# Mutations in a minibinder designed against ribonuclease VapC

The target was ribonuclease VapC from Pseudomonadota.

Target sequence: MRVVDSSAWIEWLTQGPAADRLQGEMPARTECIVPTIVQLELAKWLERERDEEAVDSFFAYTATCIIAPLDTALARRAAEISAKHKLALADAIIYATAELHNADVLTLDAHFKDLDRVVYFSREQ

Starting binder sequence: GPGSITAAEYAELQFAVNDLAHEPDSPEKRARLREIHDRLARYEAAGPAAFSEGFQRFQDNVRERLRRD

Computed backbone of the complex, before any changes:
Amino acid sequence: MRVVDSSAWIEWLTQGPAADRLQGEMPARTECIVPTIVQLELAKWLERERDEEAVDSFFAYTATCIIAPLDTALARRAAEISAKHKLALADAIIYATAELHNADVLTLDAHFKDLDRVVYFSREQ
Amino acid sequence: GPGSITAAEYAELQFAVNDLAHEPDSPEKRARLREIHDRLARYEAAGPAAFSEGFQRFQDNVRERLRRD
Repeated sequence: MRVVDSSAWIEWLTQGPAADRLQGEMPARTECIVPTIVQLELAKWLERERDEEAVDSFFAYTATCIIAPLDTALARRAAEISAKHKLALADAIIYATAELHNADVLTLDAHFKDLDRVVYFSREQ
Repeated sequence: GPGSITAAEYAELQFAVNDLAHEPDSPEKRARLREIHDRLARYEAAGPAAFSEGFQRFQDNVRERLRRD
């Protein structure tokens, strides 16, 4: 079970420098947990850098994954995680989602680098 | 223009390759990888301005998966 962070989705979709390493780390649909905050961030990025049809394709794909909405329990846990680890709200929601699903976080965001449950890639490696 | 990949098609091909990466090796998997390879080759034929380093990395990844099998 794995949460793919927005930075990892973007690196993979753009085939950036870390994309070859990400190919082996991207989960199957049935093991991919998708926080709705990640869907929000990708919708904004894809609308800006691509087009509406690409947004539709991403949403159609992730609809076949395990969607994790921000509910009351997750919001409460994310607040604790944000304070404990000094994470921005979006990152805290992503980490809390992984925790509640007994999953890890695949990311290129260095704010996650030293936390448990994290598979971190630098773009320059 | 002719041979231009749409952002939606590009994303869908990347999703398809990831799906295939999680399937057991089979003649059907190889045929689908070949189809994806052939689509990417049409964009390469449109000339250097038609693709990026990211596109080349993705194309190389598909070629490697075909060579391995």

None of these binders was made or assayed; all structures and effects on binding are predictions.

## 1. Design N18G

Binder Asn18, in helix 1, lay against target Trp12 and hydrogen-bonded to the backbone of target Pro27. The binder bearing N18G was predicted to bind less well than the starting design. Glycine only grazed Trp12, and new hydrogen bonds elsewhere apparently did not compensate for the missing side chain. Asn18 was retained.

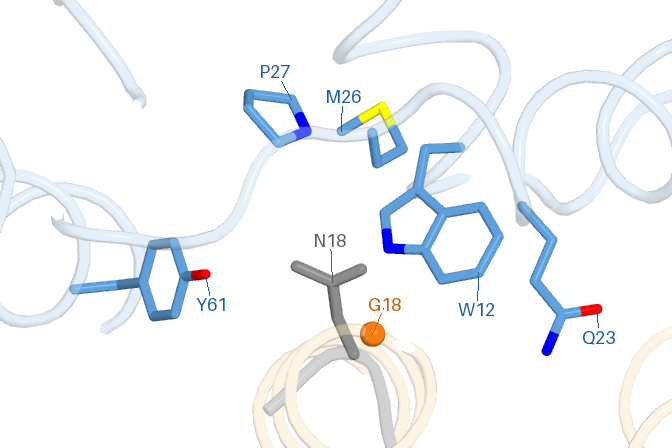
N18G near target Trp12 and Pro27, with the old side chain in gray, the new residue in orange and target residues in blue. Here and below, any dashes link polar atoms that lie close in one sampled model; only those that persist from model to model count as bonds in the text.

## 2. Design E64R

Binder Glu64, in helix 3, had no persistent target contact. E64R, compared with the best design so far, was predicted to preserve affinity. Arginine formed a salt bridge with target Asp20, perhaps offset by binder Asn61 losing its packing against target Gln23. The mutation was not kept.

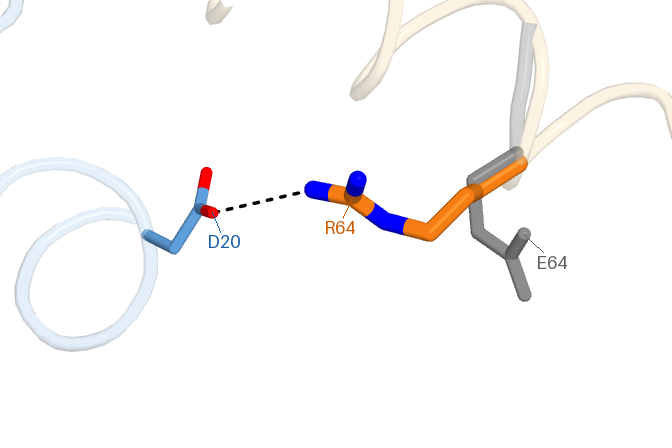
E64R beside target Asp20.

## 3. Design F58T

Binder Phe58, in helix 3, rested against target Gln15. F58T rendered the binder less potent at binding in the prediction and was discarded. Threonine scarcely reached Gln15, and binder Arg57 and Asn61 also lost packing, suggesting that the large ring helped seat this helix.

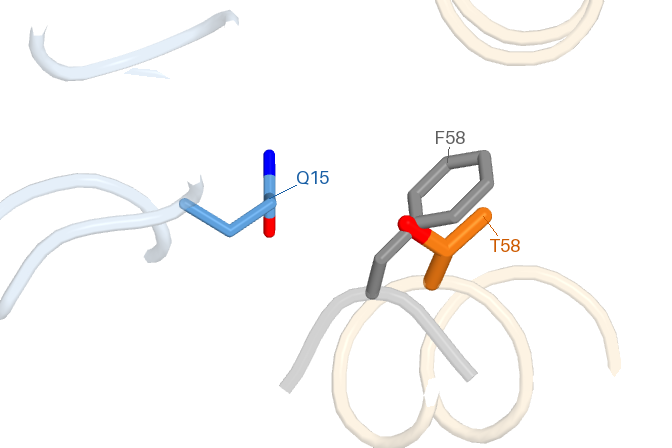
F58T beside target Gln15.

## 4. Design Q14M

Binder Gln14, in helix 1, packed against target Trp12 and Leu13 and hydrogen-bonded to their backbone. The binder bearing Q14M was expected to bind about as well as the best design so far. Methionine contacted both residues and target Gln15, so nonpolar packing plausibly made up for the lost hydrogen bonds. Gln14 stayed.

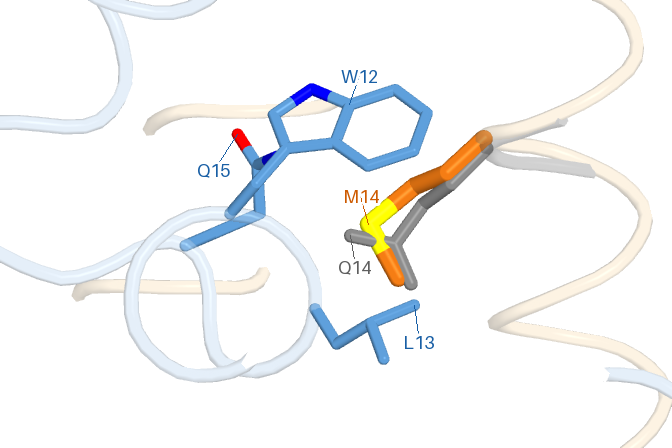
Q14M with target Trp12, Leu13 and Gln15.

## 5. Design F15I

Binder Phe15, in helix 1, sat against a hydrophobic patch formed by target Trp12, Leu13, Phe58 and Tyr61. F15I was predicted to reduce affinity sharply and was rejected. No reliable bound arrangement emerged. Hydrophobicity alone seemed insufficient, possibly because a shorter, branched side chain could not cover the patch as a flat ring did.

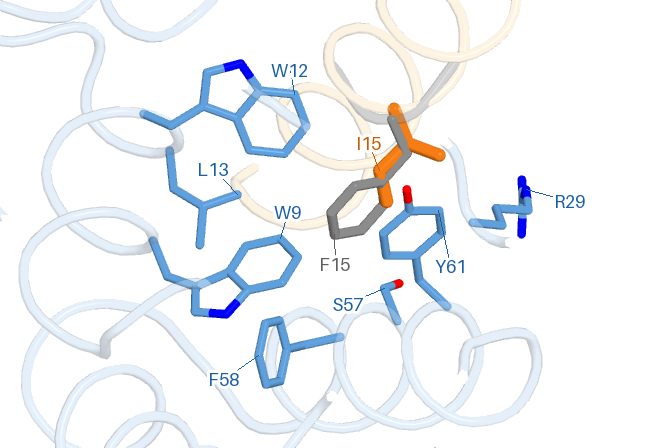
F15I among target Trp12, Leu13, Phe58 and Tyr61.

## 6. Design R57F

Binder Arg57, in helix 3, lay along target loop residues Gln15 and Gly16 and hydrogen-bonded to the Gln15 backbone. R57F rendered the modelled binder less potent at binding and was dropped. Phenylalanine only brushed Gln15, probably lacking both the flexibility and the hydrogen-bond donors to engage this loop.

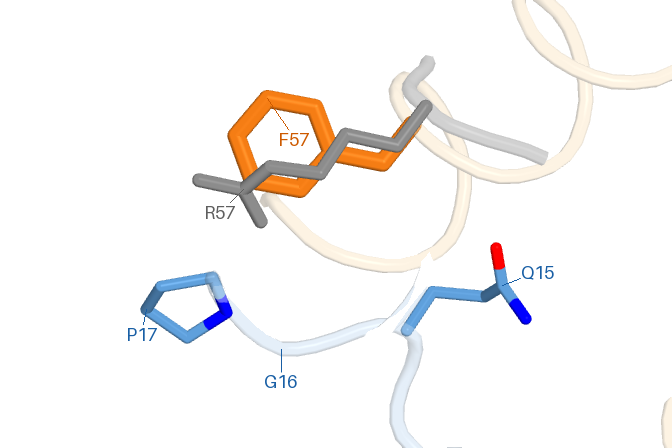
R57F near target Gln15, Gly16 and Pro17.

## 7. Design H22N

Binder His22, in helix 1, hydrogen-bonded to the backbone of target Met26 and Ala28 and packed against target Pro27 and Ala28. The binder bearing H22N was predicted to bind far worse than the best design so far. Only the packing on Ala28 survived, suggesting that asparagine, although polar, was too short to span the loop. His22 was retained.

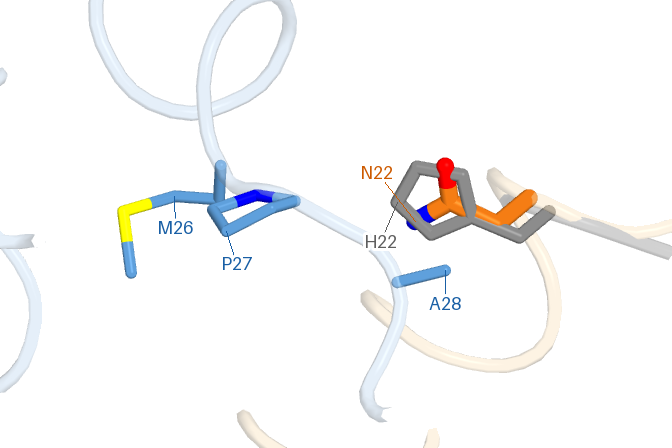
H22N with target Met26, Pro27 and Ala28.

## 8. Design F15D

This mutation placed aspartate at binder position 15, where phenylalanine contacted target Trp12, Leu13, Phe58 and Tyr61. F15D was predicted to reduce affinity greatly and was discarded. As with isoleucine, the binder could not be placed with confidence. Losing the ring was the likely shared cause, here compounded by a charge facing a nonpolar surface.

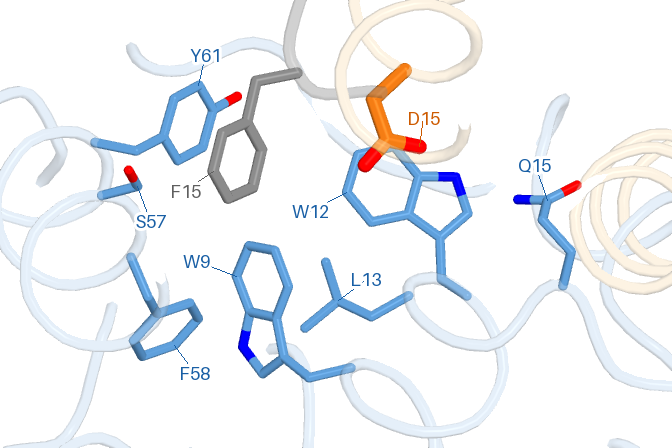
F15D laid onto the earlier design's pose, near target Trp12, Leu13, Phe58 and Tyr61.

## 9. Design H22Y

Tyrosine replaced binder His22, which bridged the target loop from Met26 to Ala28. H22Y rendered the binder less potent in predicted binding, though less severely than H22N, and was not kept. Tyrosine preserved the packing and the hydrogen bond to Met26 but lost the bond to Ala28. A ring thus appeared helpful, with histidine's two ring nitrogens best suited to this backbone.

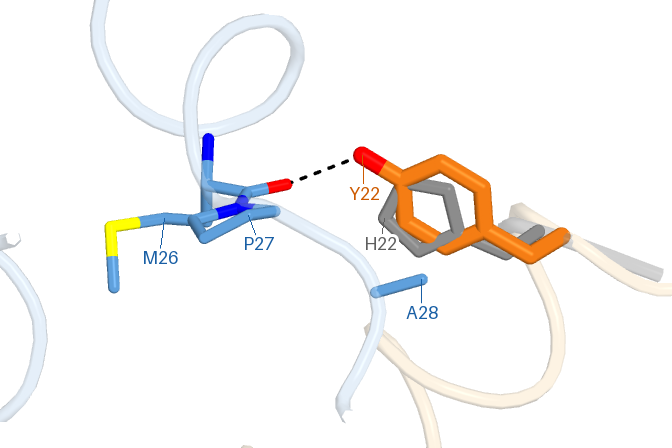
H22Y with target Met26, Pro27 and Ala28.

## 10. Design Y10F

Binder Tyr10, in helix 1, made only glancing contact with target Leu13 and Gln15. The binder bearing Y10F was predicted to bind better than the best design so far, and replaced it. Phenylalanine packed against Gln15, while binder Gln14 traded its hydrogen bond to target Trp12 for a hydrogen bond and packing with Gln15. Removing the hydroxyl may have let the ring settle closer.

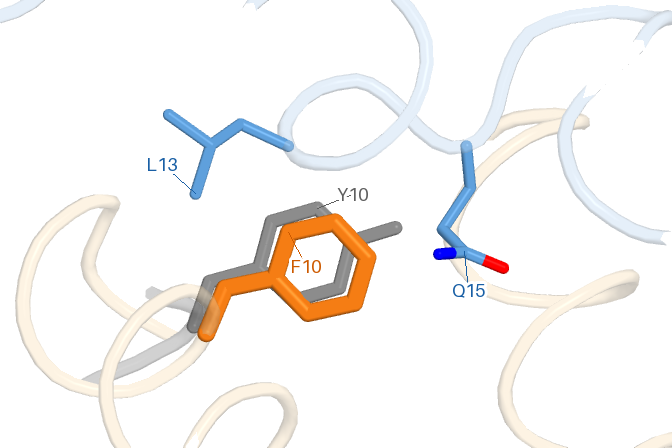
Y10F beside target Leu13 and Gln15.

## 11. Design Q14I

In the Y10F background, binder Gln14 packed against target Trp12, Leu13 and Gln15, hydrogen-bonding to the latter two. Q14I was predicted to enhance affinity and was carried forward alongside Y10F. Isoleucine touched the same residues without hydrogen bonds. Binder Arg57 shifted its packing from target Gln15 to Pro17, and binder Glu12 and Phe15 lost some packing. Methionine had made similar contacts without benefit, so isoleucine's compact shape, or the presence of binder Phe10, may have mattered.

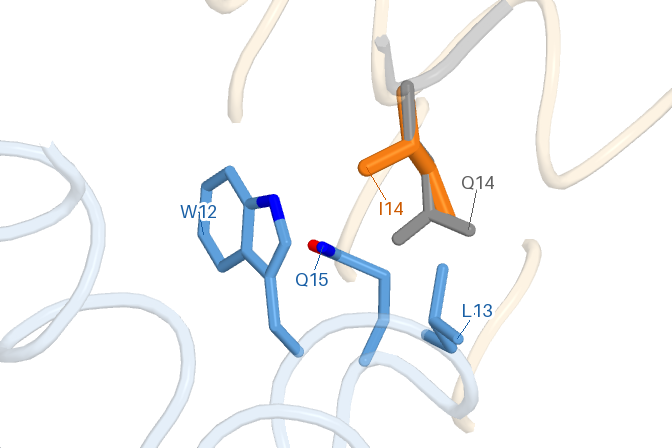
Q14I with target Trp12, Leu13 and Gln15.

## 12. Design N61I

Binder Asn61, in helix 3, now hydrogen-bonded to target Gln23. N61I rendered the binder neither more nor less potent in predicted binding and was set aside. Isoleucine packed against Gln23 instead, apparently an even exchange.

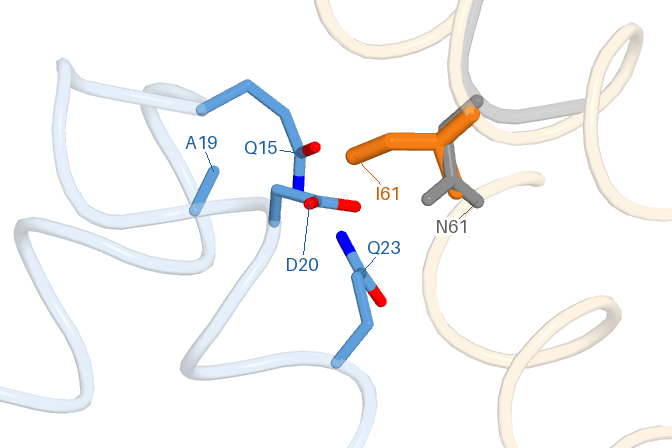
N61I near target Asp20 and Gln23.

## 13. Design A11I

Binder Ala11, in helix 1, just reached target Leu13. The binder bearing A11I was expected to bind about as well as the best design so far. Isoleucine packed against target Leu13 and Ala54, and binder Glu12 and Phe15 regained their lost packing. These contacts did not explain the lack of gain, and Ala11 stayed.

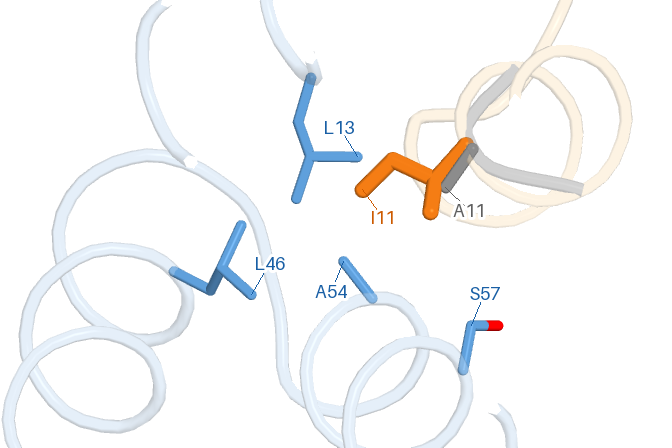
A11I with target Leu13, Leu46, Ala54 and Ser57.

## 14. Design G47A

Binder Gly47 lay in a loop with no lasting target contact. G47A was predicted to preserve affinity and was not adopted. Alanine also stayed clear of the target, which probably explained the unchanged result.

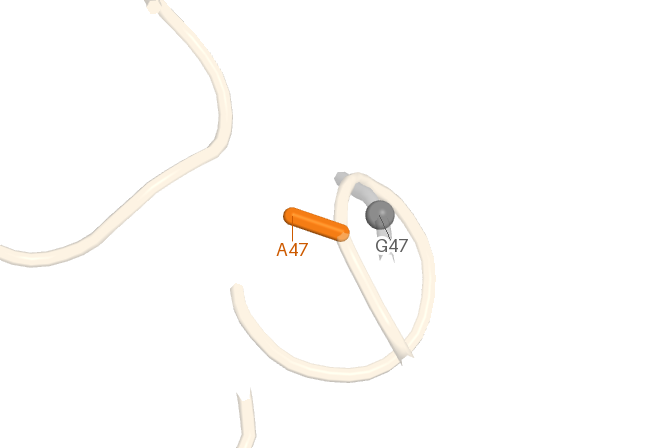
G47A, with no target residue close enough to be drawn.

## 15. Design N61R

Arginine replaced binder Asn61, the hydrogen-bond partner of target Gln23. N61R left predicted binding potency essentially unchanged and was not kept. Arginine hydrogen-bonded to target Gln15 and Gln23, packed against target Asp20 and Gln23, and formed a salt bridge with Asp20. The costs of desolvating and ordering a long, charged side chain may have cancelled these gains.

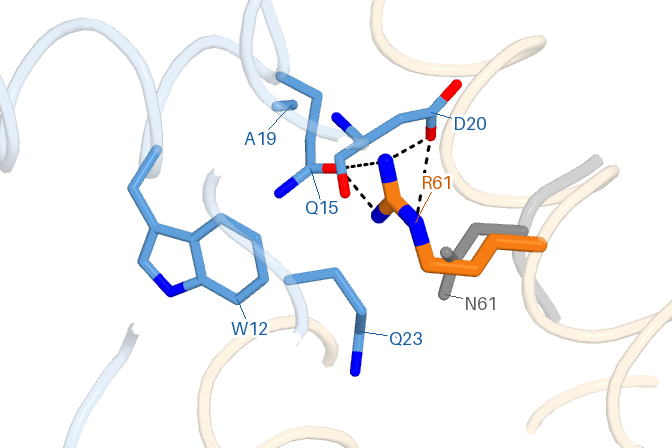
N61R near target Gln15, Asp20 and Gln23.

## 16. Design F10A

Binder Phe10, introduced in design 10, rested against target Gln15. The binder bearing F10A was predicted to bind worse than the best design so far, so phenylalanine was retained. Alanine made no consistent contact, and binder Arg57 lost its packing on target Gly16 and Pro17. Binder Phe55 gained contact with Gln15, but apparently could not replace the missing ring.

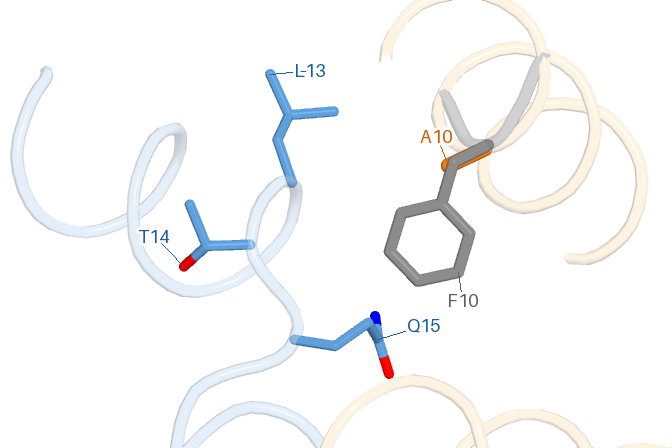
F10A near target Leu13, Thr14 and Gln15.

## The resulting binder and what the predictions favored

The best design overall carried Y10F+Q14I. It had a confidently modelled interface and was predicted to bind better than the starting design.

Final binder sequence: GPGSITAAEFAELIFAVNDLAHEPDSPEKRARLREIHDRLARYEAAGPAAFSEGFQRFQDNVRERLRRD

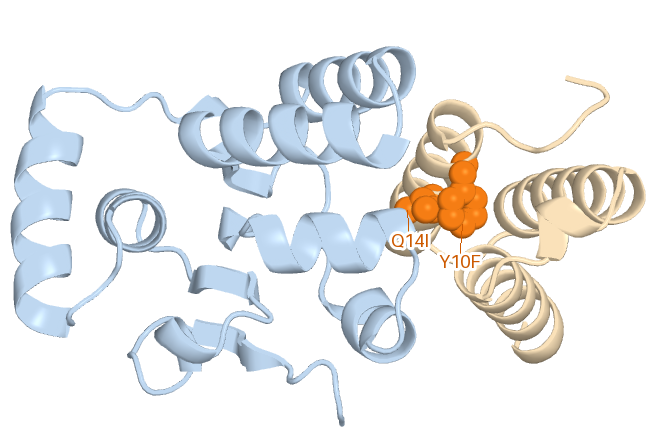
The final complex, with the target in pale blue, the binder in pale orange and the side chains of Y10F+Q14I as orange spheres.

The predictions favored a nonpolar core on binder helix 1: an aromatic Phe15 against target Leu13 and Tyr61, Ile14 against target Trp12, Leu13 and Gln15, and Phe10 against target Gln15. Beside this core, they favored side chains shaped to hydrogen-bond to target loop backbone: binder Asn18 to Pro27, His22 to Met26 and Ala28, and Arg57 to Gln15. Binder Phe58 supplied further bulk against target Gln15. Binder Ala7, Ala8, Glu12 and Asp19 contacted target Arg50, Glu53, Ser57 and Arg29, respectively, but were never varied.

The changes most strongly disfavored were removal of the rings at binder positions 15 and 22. Smaller residues at binder positions 10, 18 and 58, and aromatic replacements for His22 or Arg57, also weakened predicted binding. Binder positions 11, 47, 61 and 64 tolerated the mutations tried, but neither extra packing at position 11 nor salt bridges to target Asp20 improved predicted affinity.